The target was the Ig-like V-type domain of human SLAM family member 5.

Target sequence: IFTVNGILGESVTFPVNIQEPRQVKIIAWTSKTSVAYVTPGDSETAPVVTVTHRNYYERIHALGPNYNLVISDLRMEDAGDYKADINTQADPYTTTKRYNLQIY

Starting nanobody, numbered sequentially rather than by an antibody scheme: EVQLLESGGGLVQPGGSLRLSCAASGFISKSSPMYWVRQAPGKGPEWVSTIVGRRGDTYYADSVKGRFTISRDNSKNTLYLQMNSLRAEDTAVYYCAKDEYINGTWSGFYRGQGTLVTVSS

In silico complex, binder last:
Amino acid sequence: IFTVNGILGESVTFPVNIQEPRQVKIIAWTSKTSVAYVTPGDSETAPVVTVTHRNYYERIHALGPNYNLVISDLRMEDAGDYKADINTQADPYTTTKRYNLQIY
Amino acid sequence: EVQLLESGGGLVQPGGSLRLSCAASGFISKSSPMYWVRQAPGKGPEWVSTIVGRRGDTYYADSVKGRFTISRDNSKNTLYLQMNSLRAEDTAVYYCAKDEYINGTWSGFYRGQGTLVTVSS
């Protein structure tokens, strides 16, 4: 589990650090609720983020080729455990990364 | 309908500086991500920098971190990229871009025609 520290009202980054962005099929993000799905965009510069719960509307973003997730405008209720399930074209298995978000 | 127009490119020596501007027409939400992408001759697009959130939190590719600064002026509907300590590998057409939030999805990639930056001694 990777600890992520955020400041209320600011943004925080969850490091995923994808090395081969062309291999990404989908990354599913969950916490207490669903959070978002992240898929490749039309170019490798802007992943497509589909937010799946109203608690996160307009506040979930994904960065460039590394697919790092950003939660903007942090709220205290965002604190807790997060999971990224990473699915790539070459790997028949899902890679899971786990995070604990602490907000101050 | 949003239109983006980049400007400020030109020829500059290594170590020099340029400031790019991106004028946006139409409505731009303060929460919309805006970003710069560049494309060098014969290469694919490369993400450079992103600004997100109501506070304007900024993120940079490792290749430009410490040298480039993204900013925006919401009163002028304008995005900027201050480029310092320019190197030959920064030569590219620079595009301003934004995503649009539609039905829970950040998509709808928009960009302008680009502005050419050439770094040459």

All structures and outcomes described here were computed predictions, and none was measured experimentally.

## Variant 1: position 54

The predicted effect of lysine in place of the binder's Arg54 was, in a word, neutral. Both residues lay against target Asp73 from CDR2, and the lysine added a hydrogen bond through its backbone. Binder Arg55 meanwhile exchanged its salt bridge with target Glu10 for a hydrogen bond to the backbone of target Gly9, so gains and losses may have cancelled. The starting design remained the incumbent.

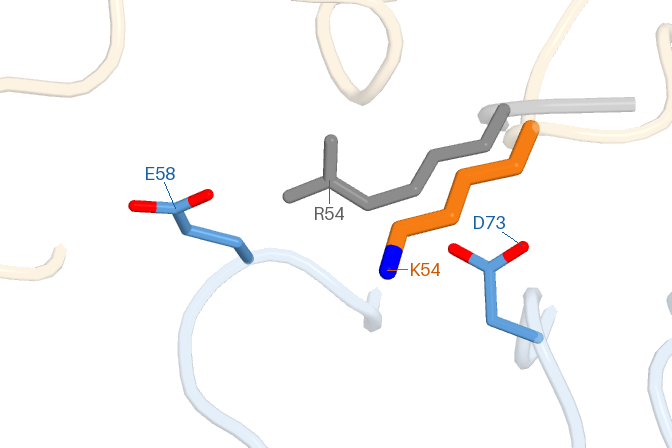
Lysine (orange) in place of binder Arg54 (gray), with target Glu58 and Asp73 (blue). Throughout, dashed lines are the polar contacts of just the one model drawn; the text goes by what most predictions agree on, which may be fewer bonds.

## Variant 2: positions 54 and 107

With threonine in place of Arg54 and phenylalanine in place of Ser107, the binder's predicted engagement held steady. Thr54 hydrogen-bonded to target Asp73, but binder Arg55 again lost its salt bridge. Position 107, in CDR3, made no lasting contact in either form. Neither substitution was kept.

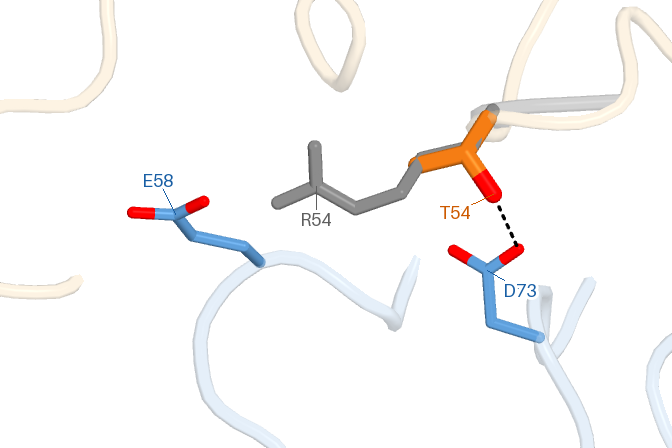
Threonine in place of binder Arg54, with target Glu58 and Asp73.

## Variant 3: positions 57 and 104

Histidine in place of Asp57 and leucine in place of Gly104 registered as making little difference to the binder's predicted affinity. In CDR2, the aspartate had hydrogen-bonded to target Ser11, whereas the histidine bonded to that residue's backbone and to target Glu10. In CDR3, the leucine reached target Tyr57 and preserved the main-chain bond to target Val51, which apparently did not require glycine. The incumbent stood.

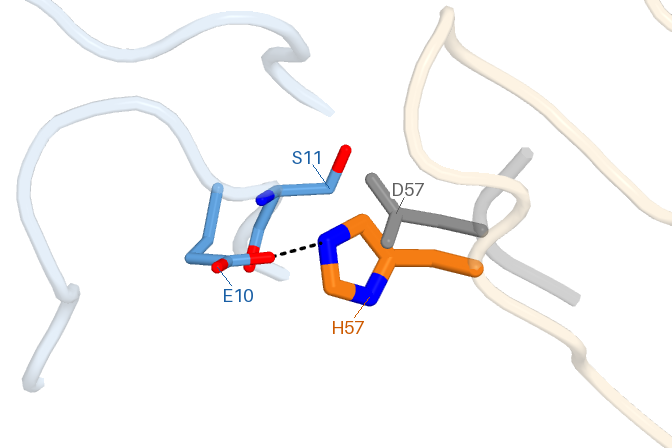
Histidine in place of binder Asp57, with target Glu10 and Ser11.

## Variant 4: position 59

With glutamine in place of Tyr59, the binder was predicted to grip the target far less well. The CDR2 tyrosine had covered target Leu63 and Val70, and without it the binder could not be placed with confidence. A flexible, polar amide was probably a poor replacement for an aromatic ring on this hydrophobic patch. The substitution was discarded.

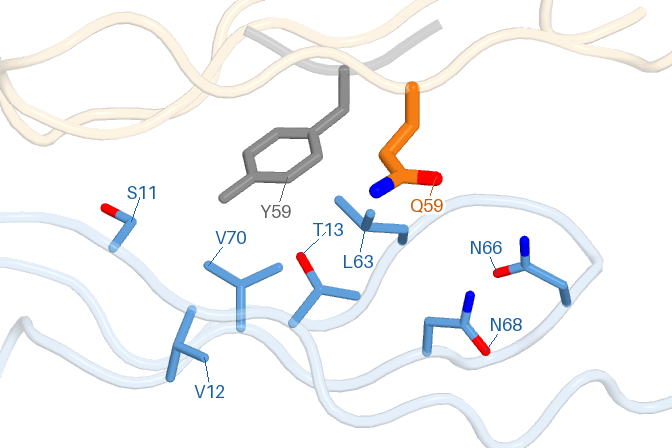
Glutamine in place of binder Tyr59, with target residues including Thr13, Leu63 and Val70.

## Variant 5: position 52

The prediction for isoleucine in place of the binder's Val52 was, put simply, better. The CDR2 valine had touched only target His61, while the isoleucine also reached target Val70. Its extra carbon plausibly filled space beside the patch covered by binder Tyr59. Binder Pro33 and Ser107 also gained contacts, with target His61 and Val48 respectively. This variant became the incumbent.

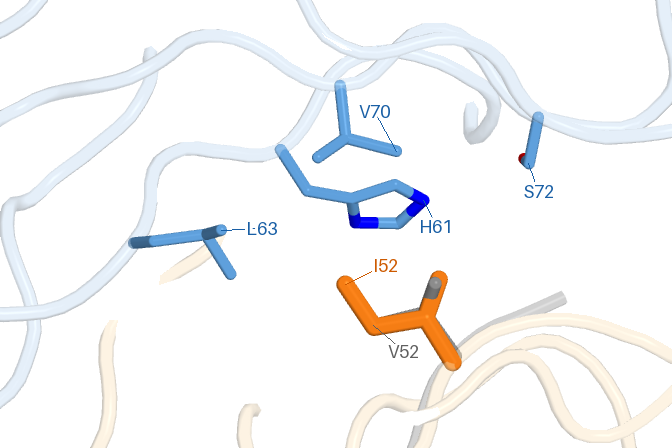
Isoleucine in place of binder Val52, with target His61, Leu63, Val70 and Ser72.

## Variant 6: positions 54 and 108

The variant with lysine in place of Arg54 and leucine in place of Gly108 was expected to engage the target about as well as the incumbent. Either residue at position 54 only grazed target Asp73. The CDR3 leucine brushed target Ser43, where glycine had made no regular contact, but binder Tyr101 and Trp106 each lost some packing. The pair was not retained.

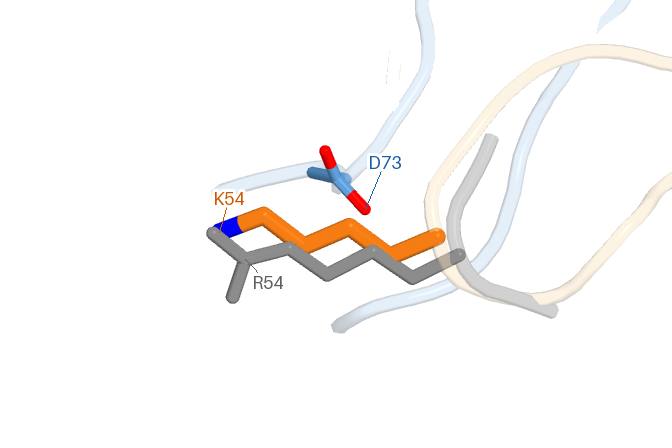
Lysine in place of binder Arg54, with target Asp73.

## Variant 7: positions 54 and 109

Lysine in place of both Arg54 and Phe109 in the binder signalled a slight gain in predicted affinity. The contacts did not explain it: position 54 lost its marginal touch on target Asp73, and position 109, in CDR3, had no persistent partner before or after. Both lysines passed into the new incumbent.

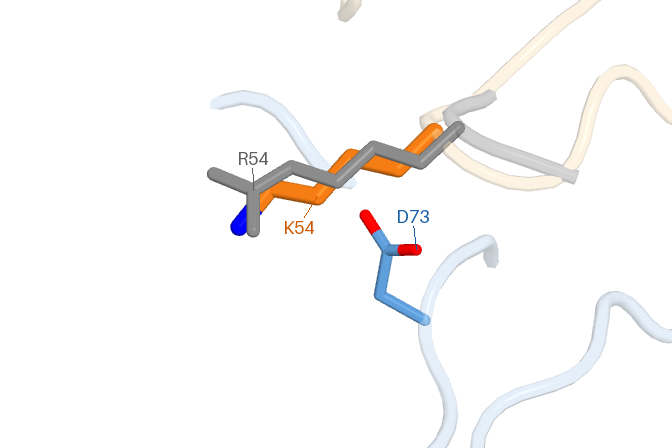
Lysine in place of binder Arg54, shown with target Asp73.

## Variant 8: position 106

With asparagine in place of Trp106, the binder's modelled grip was about the same. The CDR3 tryptophan had rested against target Val49, Glu58 and His61 and hydrogen-bonded to the backbone of target Ile60. Asparagine kept the main-chain pairing with target Val49, bonded to the backbone of target Pro47 and Val49, and lay against target Val48. Binder Tyr101 formed new bonds to target Ile60 and His61, which may have helped offset the missing ring. The incumbent kept its tryptophan.

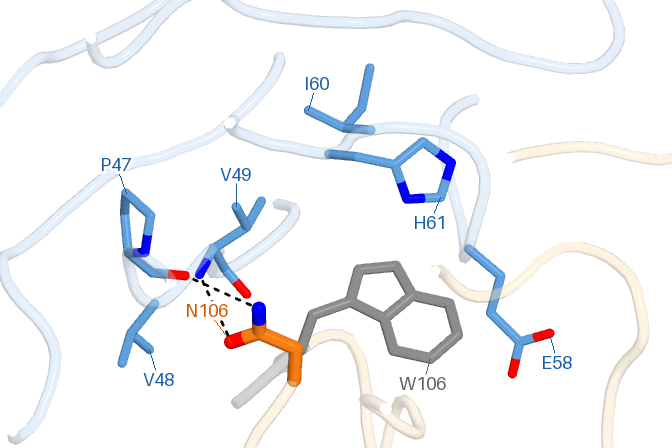
Asparagine in place of binder Trp106, with target Pro47, Val48, Val49, Glu58, Ile60 and His61.

## Variant 9: position 106

For isoleucine in place of the binder's Trp106, the prediction was, in short, worse. Isoleucine merely skimmed target Val48 and lost the main-chain bond to target Val49, while binder Tyr101 and Thr105 lost their bonds to target Glu58 and Thr50. Since asparagine had been tolerated, hydrogen bonding along this target strand seemed to matter more than hydrophobic bulk. The substitution was dropped.

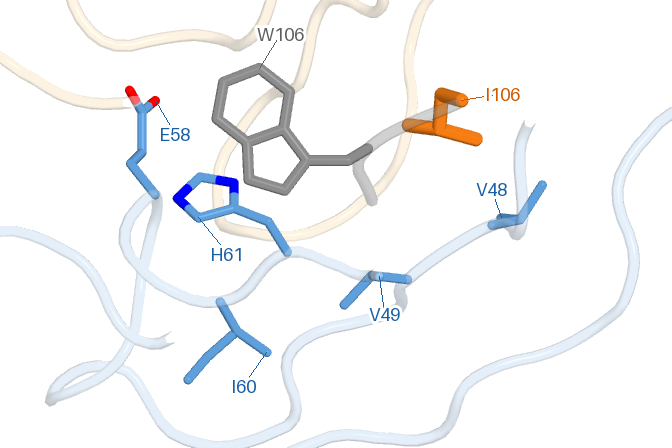
Isoleucine in place of binder Trp106, with target Val48, Val49, Glu58, Ile60 and His61.

## Variant 10: position 99

With serine in place of Asp99, the binder's predicted engagement strengthened slightly. The CDR3 aspartate had lacked a stable contact, and the serine just reached target Ala46. Binder Tyr35 also took over from Trp47 against target Thr45. Removing a charge near a nonpolar side chain may have helped, although the evidence was thin. This variant became the incumbent.

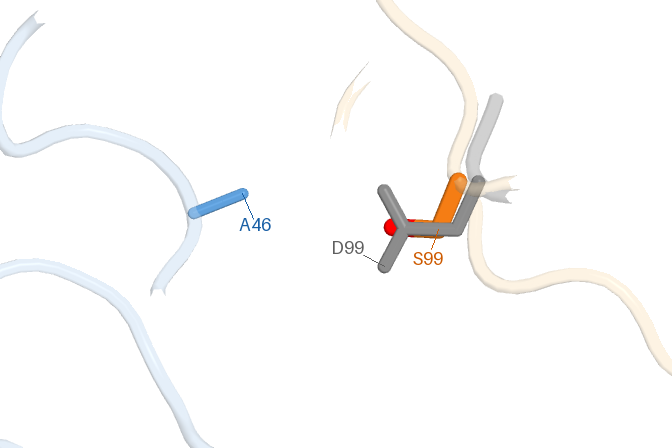
Serine in place of binder Asp99, with target Ala46.

## Variant 11: positions 33 and 59

Glutamine in place of Pro33 and tryptophan in place of Tyr59 pointed to a loss in the binder's predicted affinity. In CDR1, the proline's packing against target His61 gave way to a hydrogen bond with the backbone of target Ala62. The tryptophan still covered target Leu63 and Val70 and added a bond to target Thr13. Extra hydrogen bonds thus did not ensure improvement, though neither substitution could be blamed separately. Both were set aside.

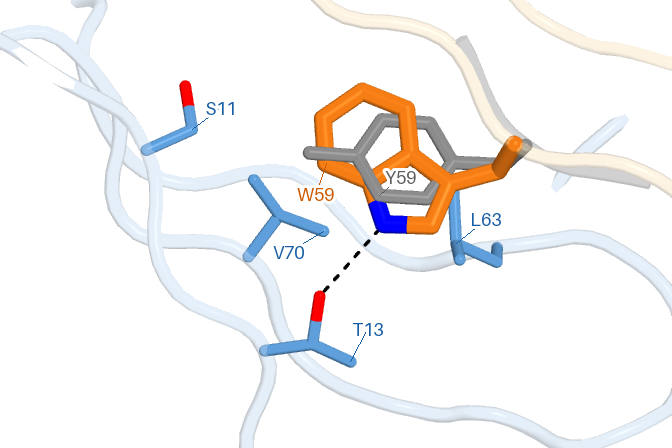
Tryptophan in place of binder Tyr59, with target Ser11, Thr13, Leu63 and Val70.

## Variant 12: position 52

With valine back in place of Ile52, the binder's computed grip was probably weaker. The shorter side chain stayed against target His61 but no longer reached target Val70. Although uncertain, this result agreed with the inference that spanning both residues was useful. Isoleucine was retained.

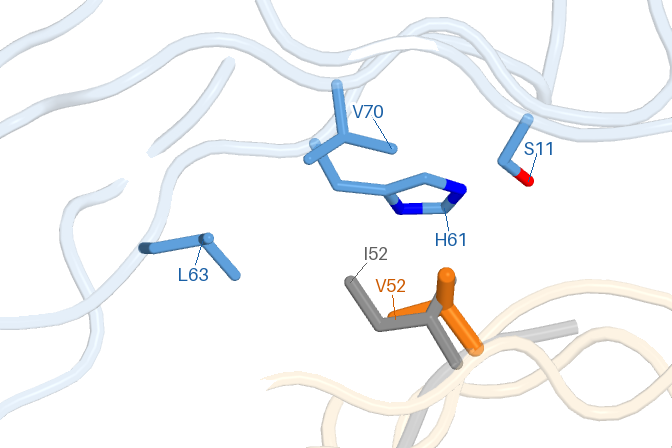
Valine in place of binder Ile52, with target Ser11, His61, Leu63 and Val70.

## Variant 13: position 50

Phenylalanine in place of the binder's Thr50 was, in brief, predicted to be far worse. Both residues met target Leu63 from CDR2, but with the ring present, binder Tyr35 lost target Thr45 and Ala46, and binder Ser107 lost target Val48. New contacts with target Gly64 and Glu44 did not compensate. The ring may have been too large for the space and shifted the binder. The incumbent was unchanged.

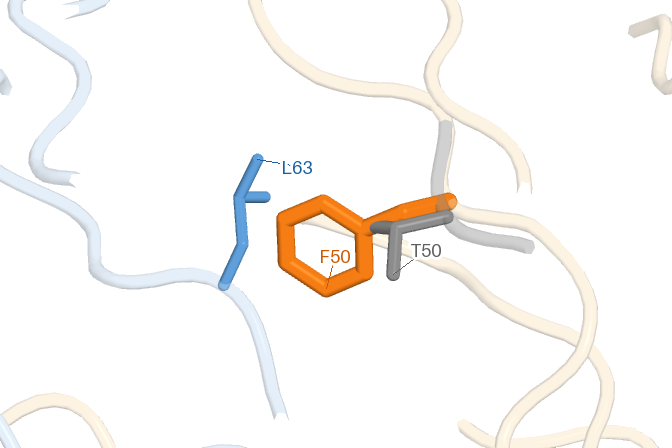
Phenylalanine in place of binder Thr50, with target Leu63.

## Variant 14: positions 52 and 101

With asparagine in place of both Ile52 and Tyr101, the binder's predicted engagement fell sharply. The isoleucine had spanned target His61 and Val70, and the CDR3 tyrosine had leaned on target Glu58 and bonded to its backbone. No reliable binding arrangement emerged without them. Lost packing surface was a plausible cause, but the two effects could not be separated. Neither substitution was kept.

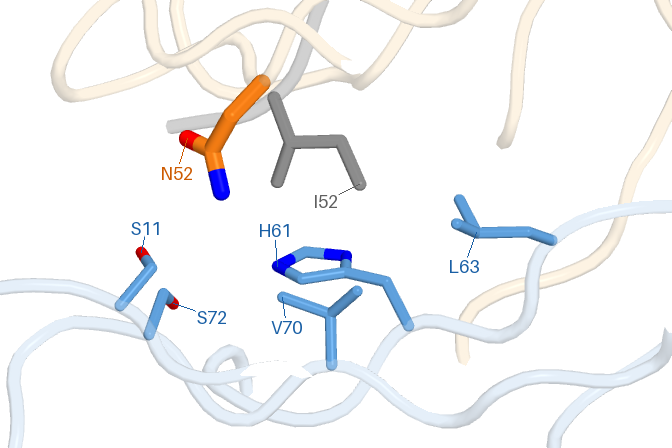
Asparagine in place of binder Ile52, with target Ser11, His61, Leu63, Val70 and Ser72.

## Variant 15: positions 54 and 99

Arginine in place of Lys54 and aspartate in place of Ser99, both reversions, indicated no clear change in the binder's predicted affinity. Arginine formed a salt bridge with target Asp73, where lysine had had no regular partner, and aspartate grazed target Ala46 as serine had. Either both effects were small or they offset each other. The incumbent kept Lys54 and Ser99.

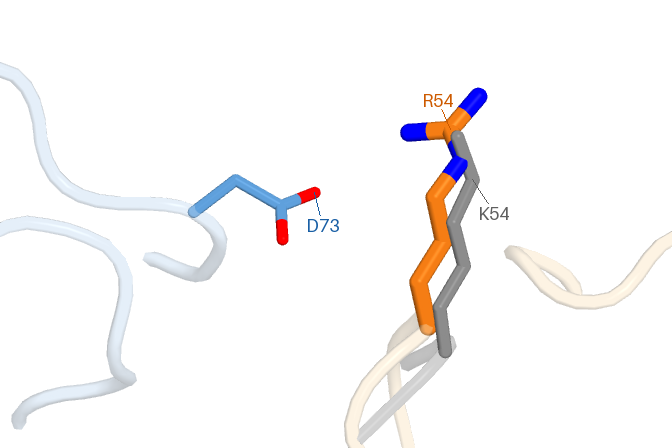
Arginine in place of binder Lys54, with target Asp73.

## Variant 16: positions 31 and 108

With threonine in place of Ser31 and leucine in place of Gly108, the binder was predicted to grip the target better. Neither position had held a lasting contact in the incumbent. The CDR1 threonine now brushed target Glu58, and the leucine settled against target Ala46, although binder Thr50 lost touch with target Leu63. The new nonpolar contact may have contributed, but it was not isolated, and the same leucine had been part of a neutral pair in variant 6. Both substitutions were carried forward.

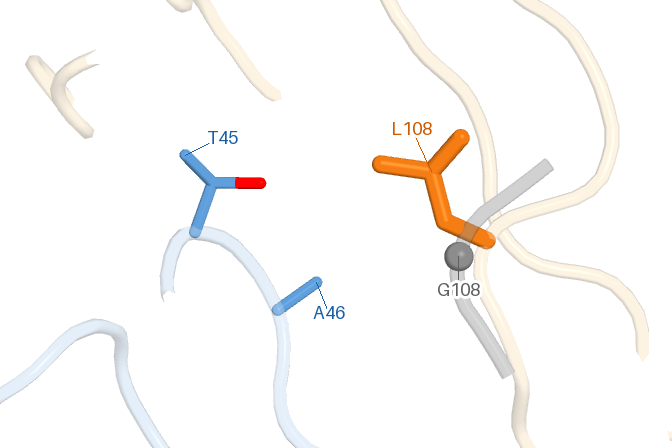
Leucine in place of binder Gly108, with target Thr45 and Ala46.

## The final design and the target's preferences

Variant 16 was the best design overall and was predicted to be far better than the starting nanobody. It carried the new residues Thr31, Ile52, Lys54, Ser99, Leu108 and Lys109.

Final sequence: EVQLLESGGGLVQPGGSLRLSCAASGFISKTSPMYWVRQAPGKGPEWVSTIIGKRGDTYYADSVKGRFTISRDNSKNTLYLQMNSLRAEDTAVYYCAKSEYINGTWSLKYRGQGTLVTVSS

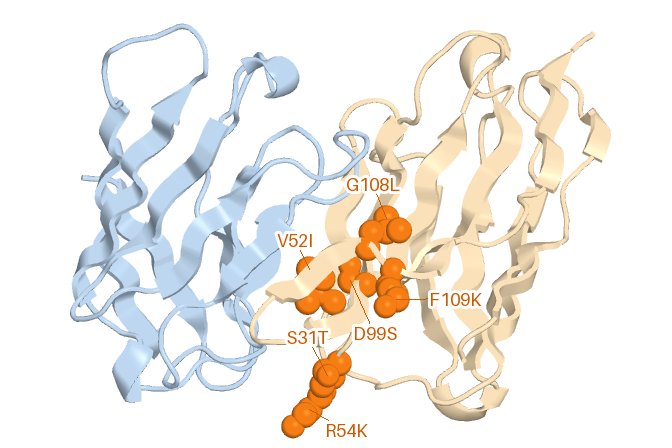
The final complex, with the target in pale blue, the binder in pale orange and the side chains that differ from the start as orange spheres.

The predictions favored well-fitted nonpolar packing from CDR2 over target His61, Leu63 and Val70, with isoleucine at binder position 52, tyrosine at 59 and a small residue such as threonine at 50. Binder Pro33 added to this patch, while binder Tyr35, Val37, Trp47 and Leu108 met the target loop bearing Thr45 and Ala46.

They also favored a CDR3 whose backbone paired with target Val51 and Val49 through binder positions 104 and 106, supported by binder Tyr101 against target Tyr57 and Glu58. Position 106 accepted tryptophan or asparagine, both able to donate a side-chain hydrogen bond. Binder positions 54 and 57 tolerated the polar alternatives tried, with no clear reward for additional bonds.

The predictions disfavored glutamine at binder position 59, a bulky ring at 50, isoleucine at 106 and, less certainly, valine at 52. They likewise disfavored asparagine at both 52 and 101, and glutamine at 33 combined with tryptophan at 59. On the whole, they favored modest extensions of nonpolar contact that left the central packing and the CDR3 backbone pairing intact.